Varying a helical minibinder against a cyanobacterial RNase H domain protein

The target is an RNase H type-1 domain-containing protein from Cyanobacteriota, possibly a single domain of it: MIFNDLPGAEVVLPGLSDLQSGESNTIGALLIAIAATRLTEAGLDIQKYHLVSEPELTLYARLQDERQDAYPHYNALLNRLNSFCNALELNYKYKPSNNALEPGDTYYGKKYNA

The starting minibinder has 75 residues: LPRKLRRAKRRAKRLAEEAPEIPDVNEGIRRVEKILREVLEYYEDYKGNDEYKFLKKQAKINLAYLLARKRREEN

Modelled complex:
Amino acid sequence: MIFNDLPGAEVVLPGLSDLQSGESNTIGALLIAIAATRLTEAGLDIQKYHLVSEPELTLYARLQDERQDAYPHYNALLNRLNSFCNALELNYKYKPSNNALEPGDTYYGKKYNA
Amino acid sequence: LPRKLRRAKRRAKRLAEEAPEIPDVNEGIRRVEKILREVLEYYEDYKGNDEYKFLKKQAKINLAYLLARKRREEN
């Protein structure tokens, strides 16, 4: 099981690398910020303290500066991000004892108590 | 999210897909303004909720696009 094979990985995974390098305003880093809660619940280690606080608006503004098709491109990126999150969540939920995600994340323990 | 906001989320997504092609830009603006009124109705109860924040920002981006389109067409 490899994250690189999930739909949308091509736009999301570079954002993880960008954040590790201290870059929080790249397209990928902004996509991570948009989905930070979903990605964290699915097992990714996201450094939330350095995420852009208004990532959707920042992403759209950046696309407006870089492209003539910013609006449809923004919406396409969000669709790819949602596809990645959906696939990741399914993989985490039905994952057997493999070495890709760590079982027992404390966030899920909180939800189980409900 | 409450049912009313879940419906608003679906309408915002549909509008995002339709907004470049809507023949009457003012109709698009009216649709997003309705969504924003519904969003603001739930502000105090849901302002910290991630789905709510996302819906509000999508609606703001839809409105910004439609206002820019209207301005270009009025040239």

The target site takes in a helical stretch from A33 to R38, loop residues S53 and E54, and further helical residues P55, E56, L57, Y60, Y71, Y74, N75 and N79. The starting binder cannot be placed on the target with confidence. Every structure and every effect on binding described here comes from computation, not experiment.

Mutations always refer to the binder, and each design is compared with its parent, the best design up to that point.

Q: What does D50->E/F54->Q do in the binder's third helix?

A: The pair is computed to be unfavorable and is dropped. It lengthens an acid and swaps an aromatic ring for an amide, but neither parent nor variant has a reliable placement, so contacts cannot explain the result.

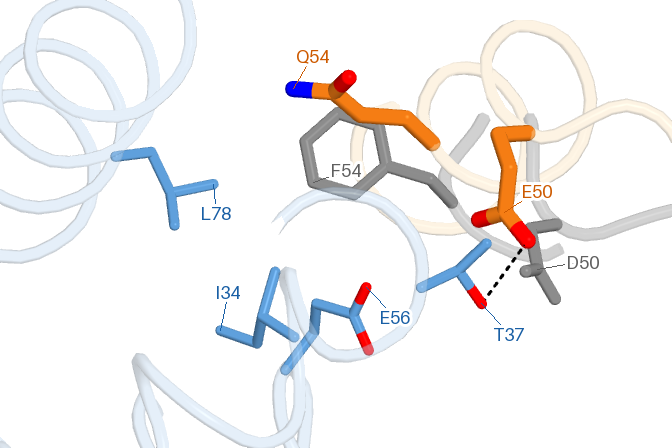
D50->E/F54->Q, with old side chains in gray, new ones in orange and target residues I34, T37, E56 and L78 in blue. Each close-up shows one of several predicted models, with close polar atoms joined by dashes; the text counts only contacts that most of the models share.

Q: How does F54->Q/K57->A fare on the same helix?

A: The modelled interface improves greatly, and this becomes the parent. The binder now has a defined position, with A57 resting against target E56 and Q54 grazing target I34 and E56. Removing the long lysine may let the helix settle closer, though neither mutation is tested alone.

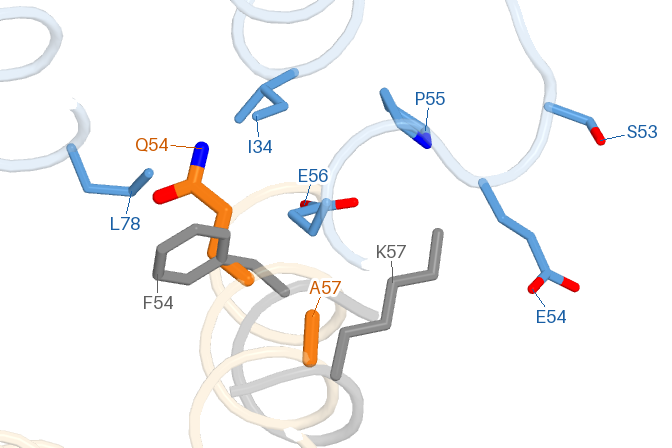
F54->Q/K57->A with target I34, S53 to E56, and L78.

Q: What about E21->S, in the first helix?

A: The modelled interface is essentially unchanged, and the parent stays. Neither glutamate nor serine keeps a contact with the target, which probably explains why losing the charge matters so little.

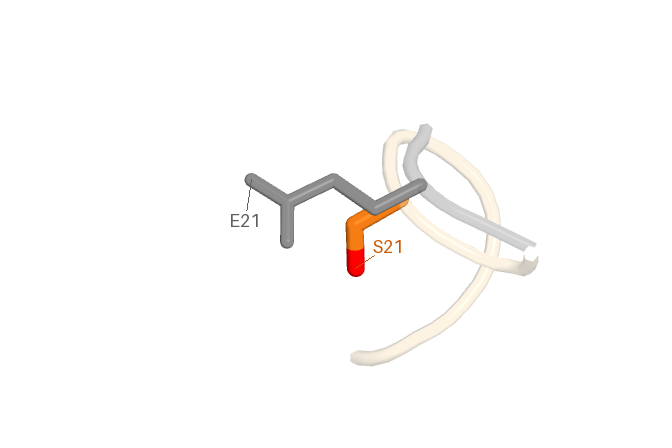
E21->S, with no target residue near enough to draw.

Q: Does the charge reversal R37->E in the second helix matter?

A: It is computed to be about neutral and is not kept. Binder position 37 makes no lasting contact with the target, so neither charge has a direct partner there.

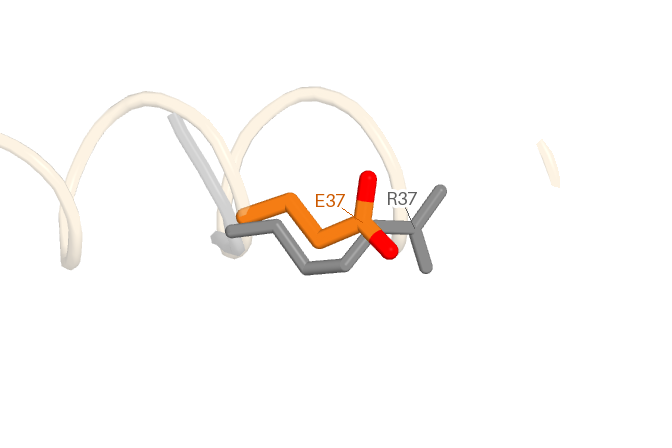
R37->E, with no target residue within drawing range.

Q: What happens with A57->L/Y65->F in the third helix?

A: The modelled interface deteriorates sharply, and the parent stands. Binder A57 and Y65 lie against target E56 and Y71 respectively in the parent, whereas the variant cannot be placed reliably. Leucine may be too bulky for the alanine's space, but the loss of the tyrosine hydroxyl could also contribute.

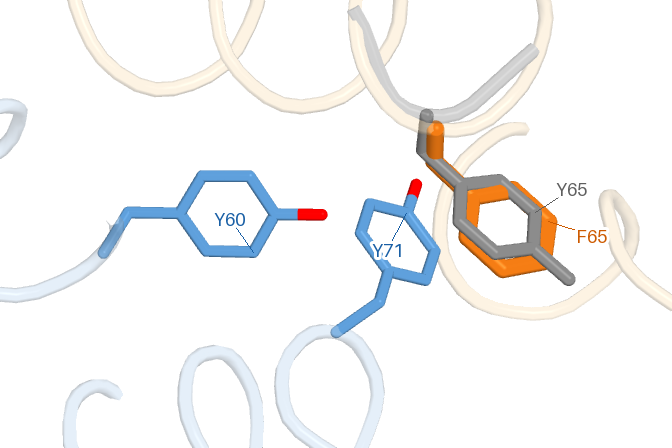
Y65->F laid onto the parent's pose, beside target Y60 and Y71.

Q: How does the first helix take A16->L/A19->P?

A: This is computed to be strongly unfavorable and is discarded. A16 brushes target Y71 and N75, and leucine presses against that tyrosine instead. Proline gives up A19's contact with the same ring, and binder Q58 loses its hydrogen bond to target N75. Added bulk and a proline, which lacks the backbone NH used in helices, could each disturb the fit.

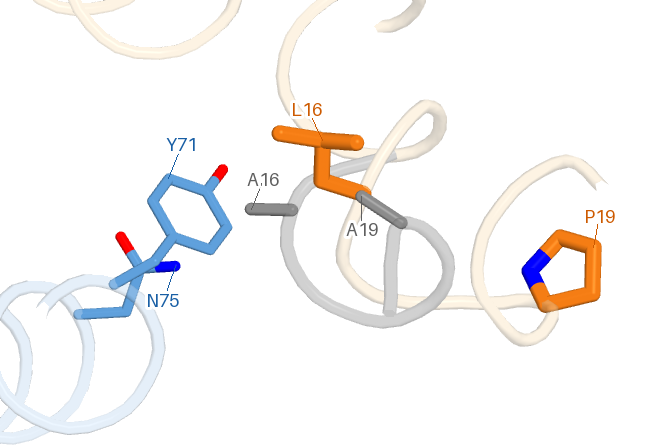
A16->L/A19->P next to target Y71 and N75.

Q: What does A57->G do by itself?

A: The modelled interface deteriorates greatly, so alanine stays. Its methyl group sits against target E56, which glycine hardly reaches. That small piece of packing appears important, and glycine's flexibility may also loosen the third helix.

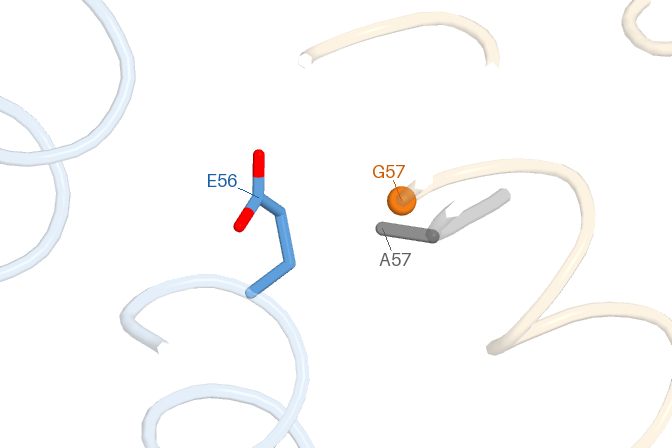
A57->G beside target E56.

Q: What comes of A16->G/K53->R, across the first and third helices?

A: The pair is computed to be favorable and is carried forward. Where K53 only skims target E56, R53 forms a salt bridge with it, lies against target P55 and E56, and hydrogen bonds to the backbone of target I34. Binder Q54 gains a bond to that backbone too. The G16 backbone meanwhile hydrogen bonds to target Y71 and N75. Arginine's broad guanidinium group can serve several partners, and glycine allows a close approach, so both plausibly help.

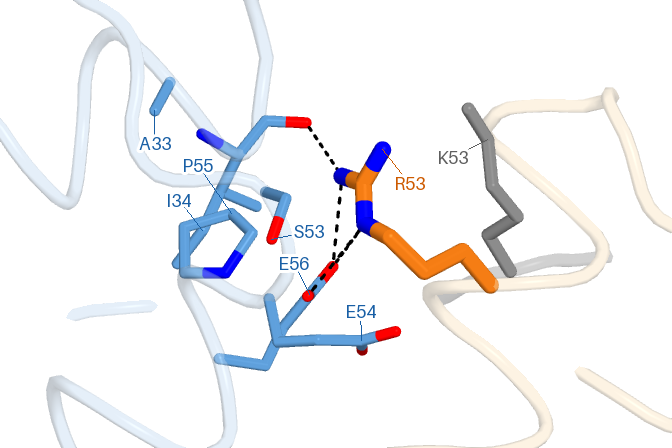
K53->R among target A33, I34 and S53 to E56.

Q: How does the more hydrophobic pair Q54->L/Y65->F compare?

A: The computed result is about level, and the parent is retained. Leucine trades Q54's hydrogen bond to the target I34 backbone for packing against target E56. Phenylalanine keeps Y65's contact with target Y71, suggesting that the ring matters more than the hydroxyl. It also points to leucine as the likelier problem in A57->L/Y65->F.

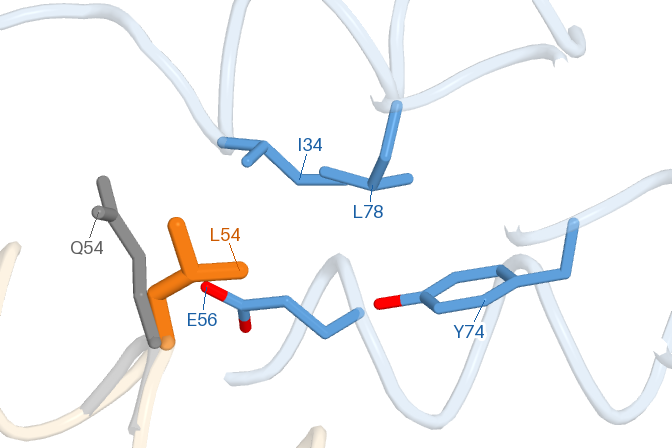
Q54->L with target I34, E56, Y74 and L78.

Q: What is the effect of G16->L/R53->Y?

A: It is computed to be highly unfavorable and is rejected. The binder no longer has a dependable placement. Leucine may block the backbone's approach to target Y71 and N75, while tyrosine cannot reproduce arginine's salt bridge to target E56.

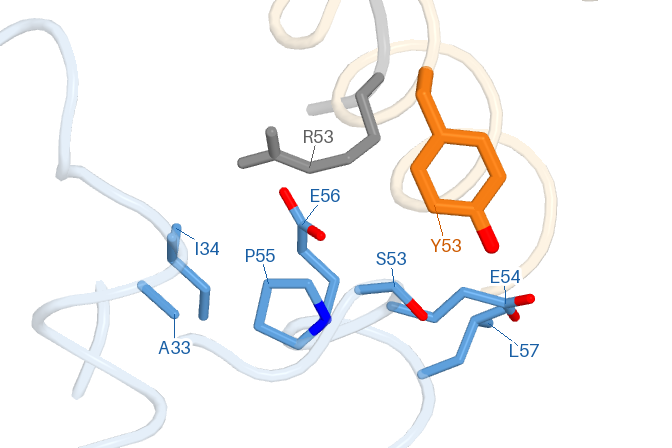
R53->Y with target A33, I34 and S53 to L57.

Q: And A57->Y/Y65->M, both in the third helix?

A: The modelled interface deteriorates markedly, leaving the parent in place. Y57 keeps alanine's contacts with target E56 and L57 and adds a hydrogen bond to target E54, while M65 still meets target Y71. But the binder shifts, and its first helix loses the hydrogen bonds from K13 to target N79 and from G16 to target N75, along with A19's packing against target Y71. The large ring may lever the binder out of position, although methionine's share is unknown.

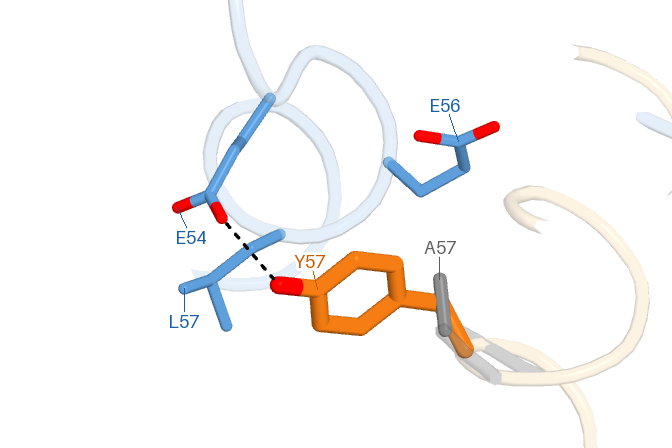
A57->Y beside target E54, E56 and L57.

Q: What follows from R53->K/N62->A on that helix?

A: The modelled interface deteriorates steeply, and neither mutation is kept. Lysine retains the charge but replaces arginine's network with a glancing touch on target E56. Alanine cannot make N62's hydrogen bond to target Y71. Binder G16, A19 and Q54 also lose contacts, and new packing of binder I61 against target E56 evidently does not compensate.

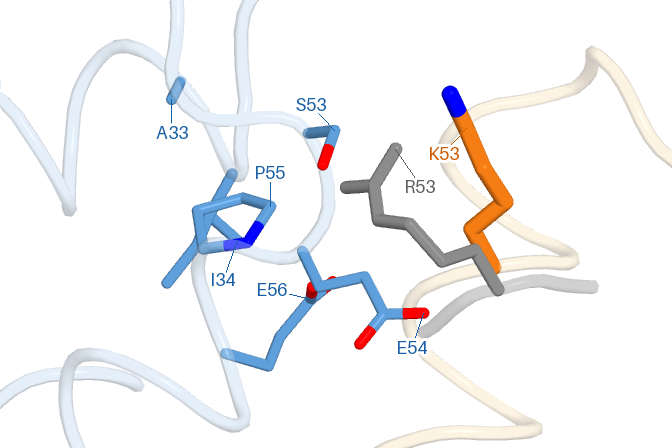
R53->K near target A33, I34 and S53 to E56.

Q: How does adding positive charge with D50->K/Y65->R turn out?

A: It is computed to be very unfavorable and is set aside. In the parent, D50 hydrogen bonds to target T37 and Y65 leans on target Y71, but the variant has no trustworthy placement. Lysine cannot accept a hydrogen bond as aspartate can, and arginine lacks an aromatic ring, so either could be responsible.

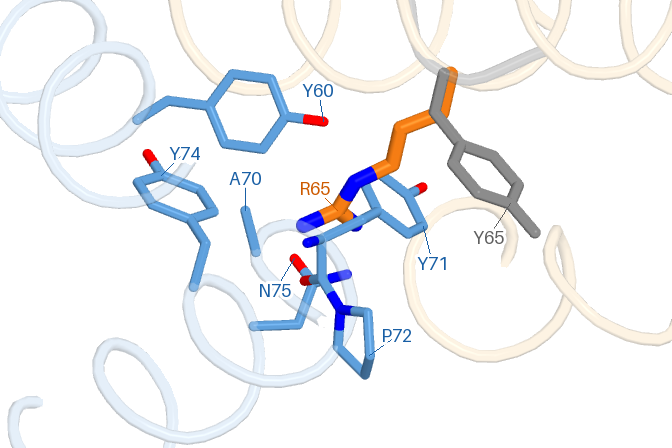
Y65->R laid onto the parent's pose, with target residues including Y60, Y71, Y74 and N75.

Q: What do the charge-preserving swaps D50->E/R53->K do?

A: Together they are computed to be strongly unfavorable, so the parent remains. E50 keeps the hydrogen bond to target T37 and adds packing there, and binder I61 gains contact with target E56. K53, however, makes no persistent contact, so the loss of arginine's hold on target I34, P55 and E56 is the likelier cause.

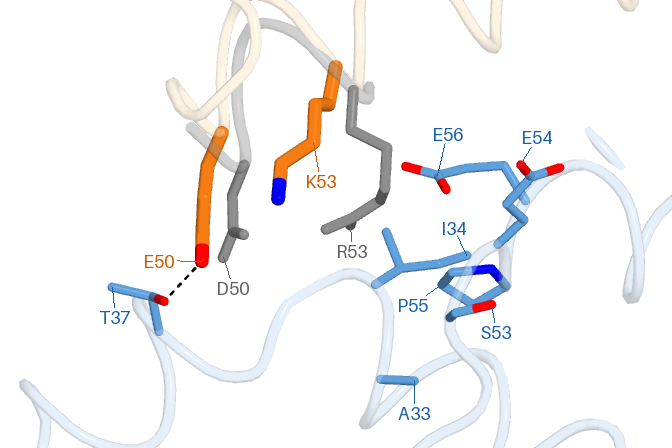
D50->E/R53->K with target residues including I34, T37, P55 and E56.

Q: What about E17->I/A19->E in the first helix?

A: The modelled interface deteriorates severely, and the pair is dropped. Isoleucine loses E17's faint contact with target N79, and binder K13 loses its hydrogen bond to that residue. E19 still lies against target Y71, but a carboxylate may suit the aromatic surface less well than alanine's methyl.

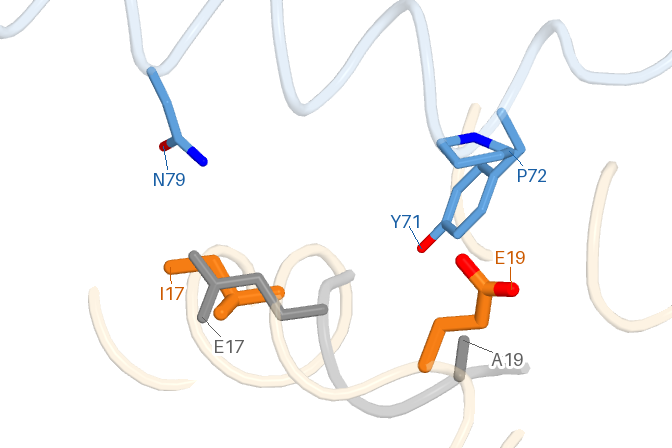
E17->I/A19->E with target Y71, P72 and N79.

Q: How does L15->Y/D50->T, in the first and third helices, perform?

A: It is computed to be unfavorable and is not adopted. Binder position 15 only grazes target Y71 with either side chain. Threonine replaces D50's hydrogen bond to target T37 with light contact at target I34 and T37, perhaps for want of reach or charge. Binder K60 gains packing against target L57, but binder K13 loses its bond to target N79.

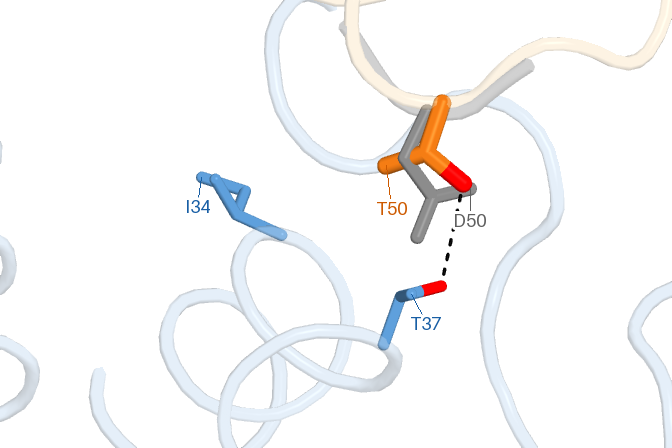
D50->T beside target I34 and T37.

Q: What does D50->E do by itself?

A: The modelled interface improves, making this the parent. Like aspartate, E50 hydrogen bonds to target T37, but it also rests against target A35 and T37 and bonds to the backbone of target A36, T37 and R38. Binder I61 gains contact with target E56. The extra methylene probably brings the carboxylate within reach of backbone NH groups.

This design differs from D50->E/R53->K only at position 53, which ties that loss to the lysine. The earlier D50->E/F54->Q still carried K57 and K53, so glutamate may help only once the binder is well seated.

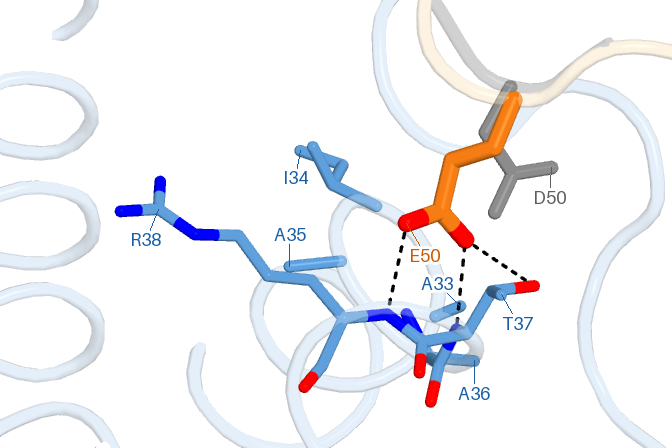
D50->E alongside target residues A33 to R38.

Q: What happens with K13->H/Y65->G, in the first and third helices?

A: The pair is computed to be highly unfavorable and is discarded. Histidine scarcely reaches target N79, to which lysine hydrogen bonds. Glycine replaces Y65's packing against target Y71 with slight contact at target Y60 and Y71. Binder A57 gains contact with target L57, but binder P20 leaves target Y71, and binder E50 loses target A35 and A36. Shortening these side chains seems to unsettle even distant parts of the interface.

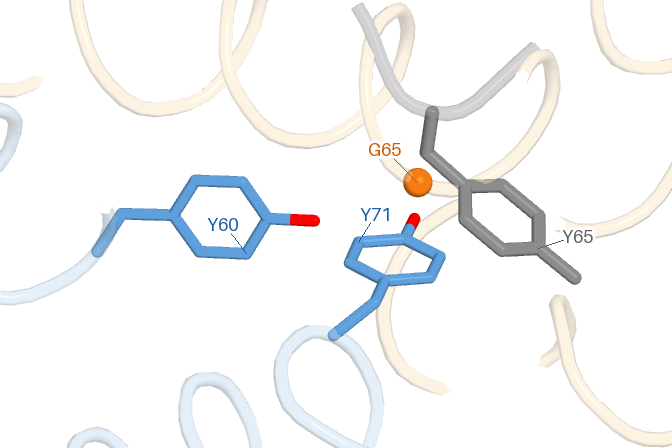
Y65->G beside target Y60 and Y71.

Q: How does I61->V in the third helix fare?

A: The modelled interface deteriorates greatly, so isoleucine stays. I61 nestles among target E56, L57, Y60, Y71 and Y74. Valine, one carbon smaller, keeps the tyrosines but loses target E56 and L57, suggesting that isoleucine's length is needed to span this patch.

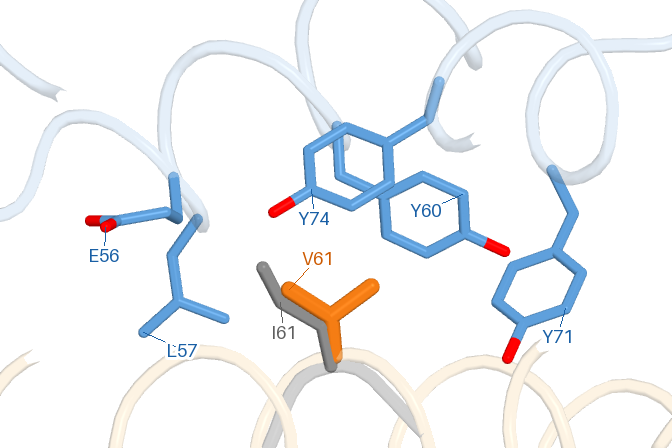
I61->V, with the old binder laid onto the new pose, among target E56, L57, Y60, Y71 and Y74.

The best design overall carries A16->G/D50->E/K53->R/F54->Q/K57->A. Its interface is confidently modelled and is computed to be far more favorable than that of the start.

Its sequence is: LPRKLRRAKRRAKRLGEEAPEIPDVNEGIRRVEKILREVLEYYEDYKGNEEYRQLKAQAKINLAYLLARKRREEN

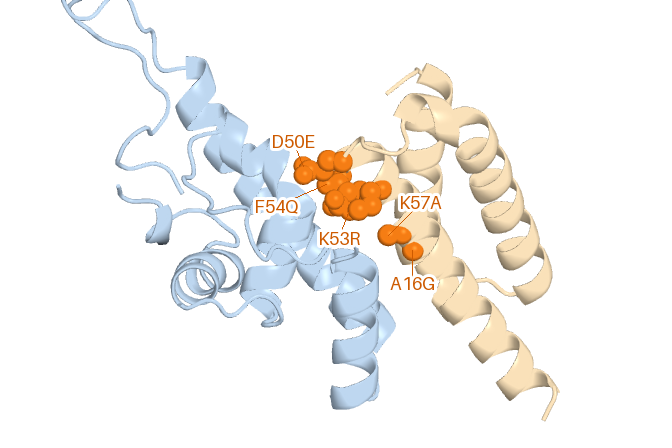
The whole final complex, with the target in pale blue, the binder in pale orange and side chains that differ from the start as orange spheres.

The predictions favor a binder whose third helix carries most of the interface. At one end they favor long, charged side chains: glutamate at 50 to reach the backbone of target A36 to R38, and arginine at 53 to link target E56 with the backbone of target I34. Charge alone appears insufficient, since aspartate and lysine do less well in those places. Binder position 54 seems more forgiving, accepting glutamine or leucine.

Further along, size appears decisive. Alanine is favored at binder position 57, where glycine and both designs with bulkier replacements fare far worse, and isoleucine is favored over valine at 61. The best design also keeps an aromatic ring at 65 against target Y71, K60 against target L57, and the amides Q58 and N62 bonded to target N75 and Y71 respectively.

On the first helix, the favored arrangement has glycine at 16 close to target N75, compact A19 and P20 against target Y71, and K13 reaching target N79, though the evidence here comes from paired mutations. The predictions argue against bulk at 16 or 57, proline or an acid at 19, and giving up the ring at 65, while the swaps at binder positions 21 and 37, which make no steady contact, have little computed effect.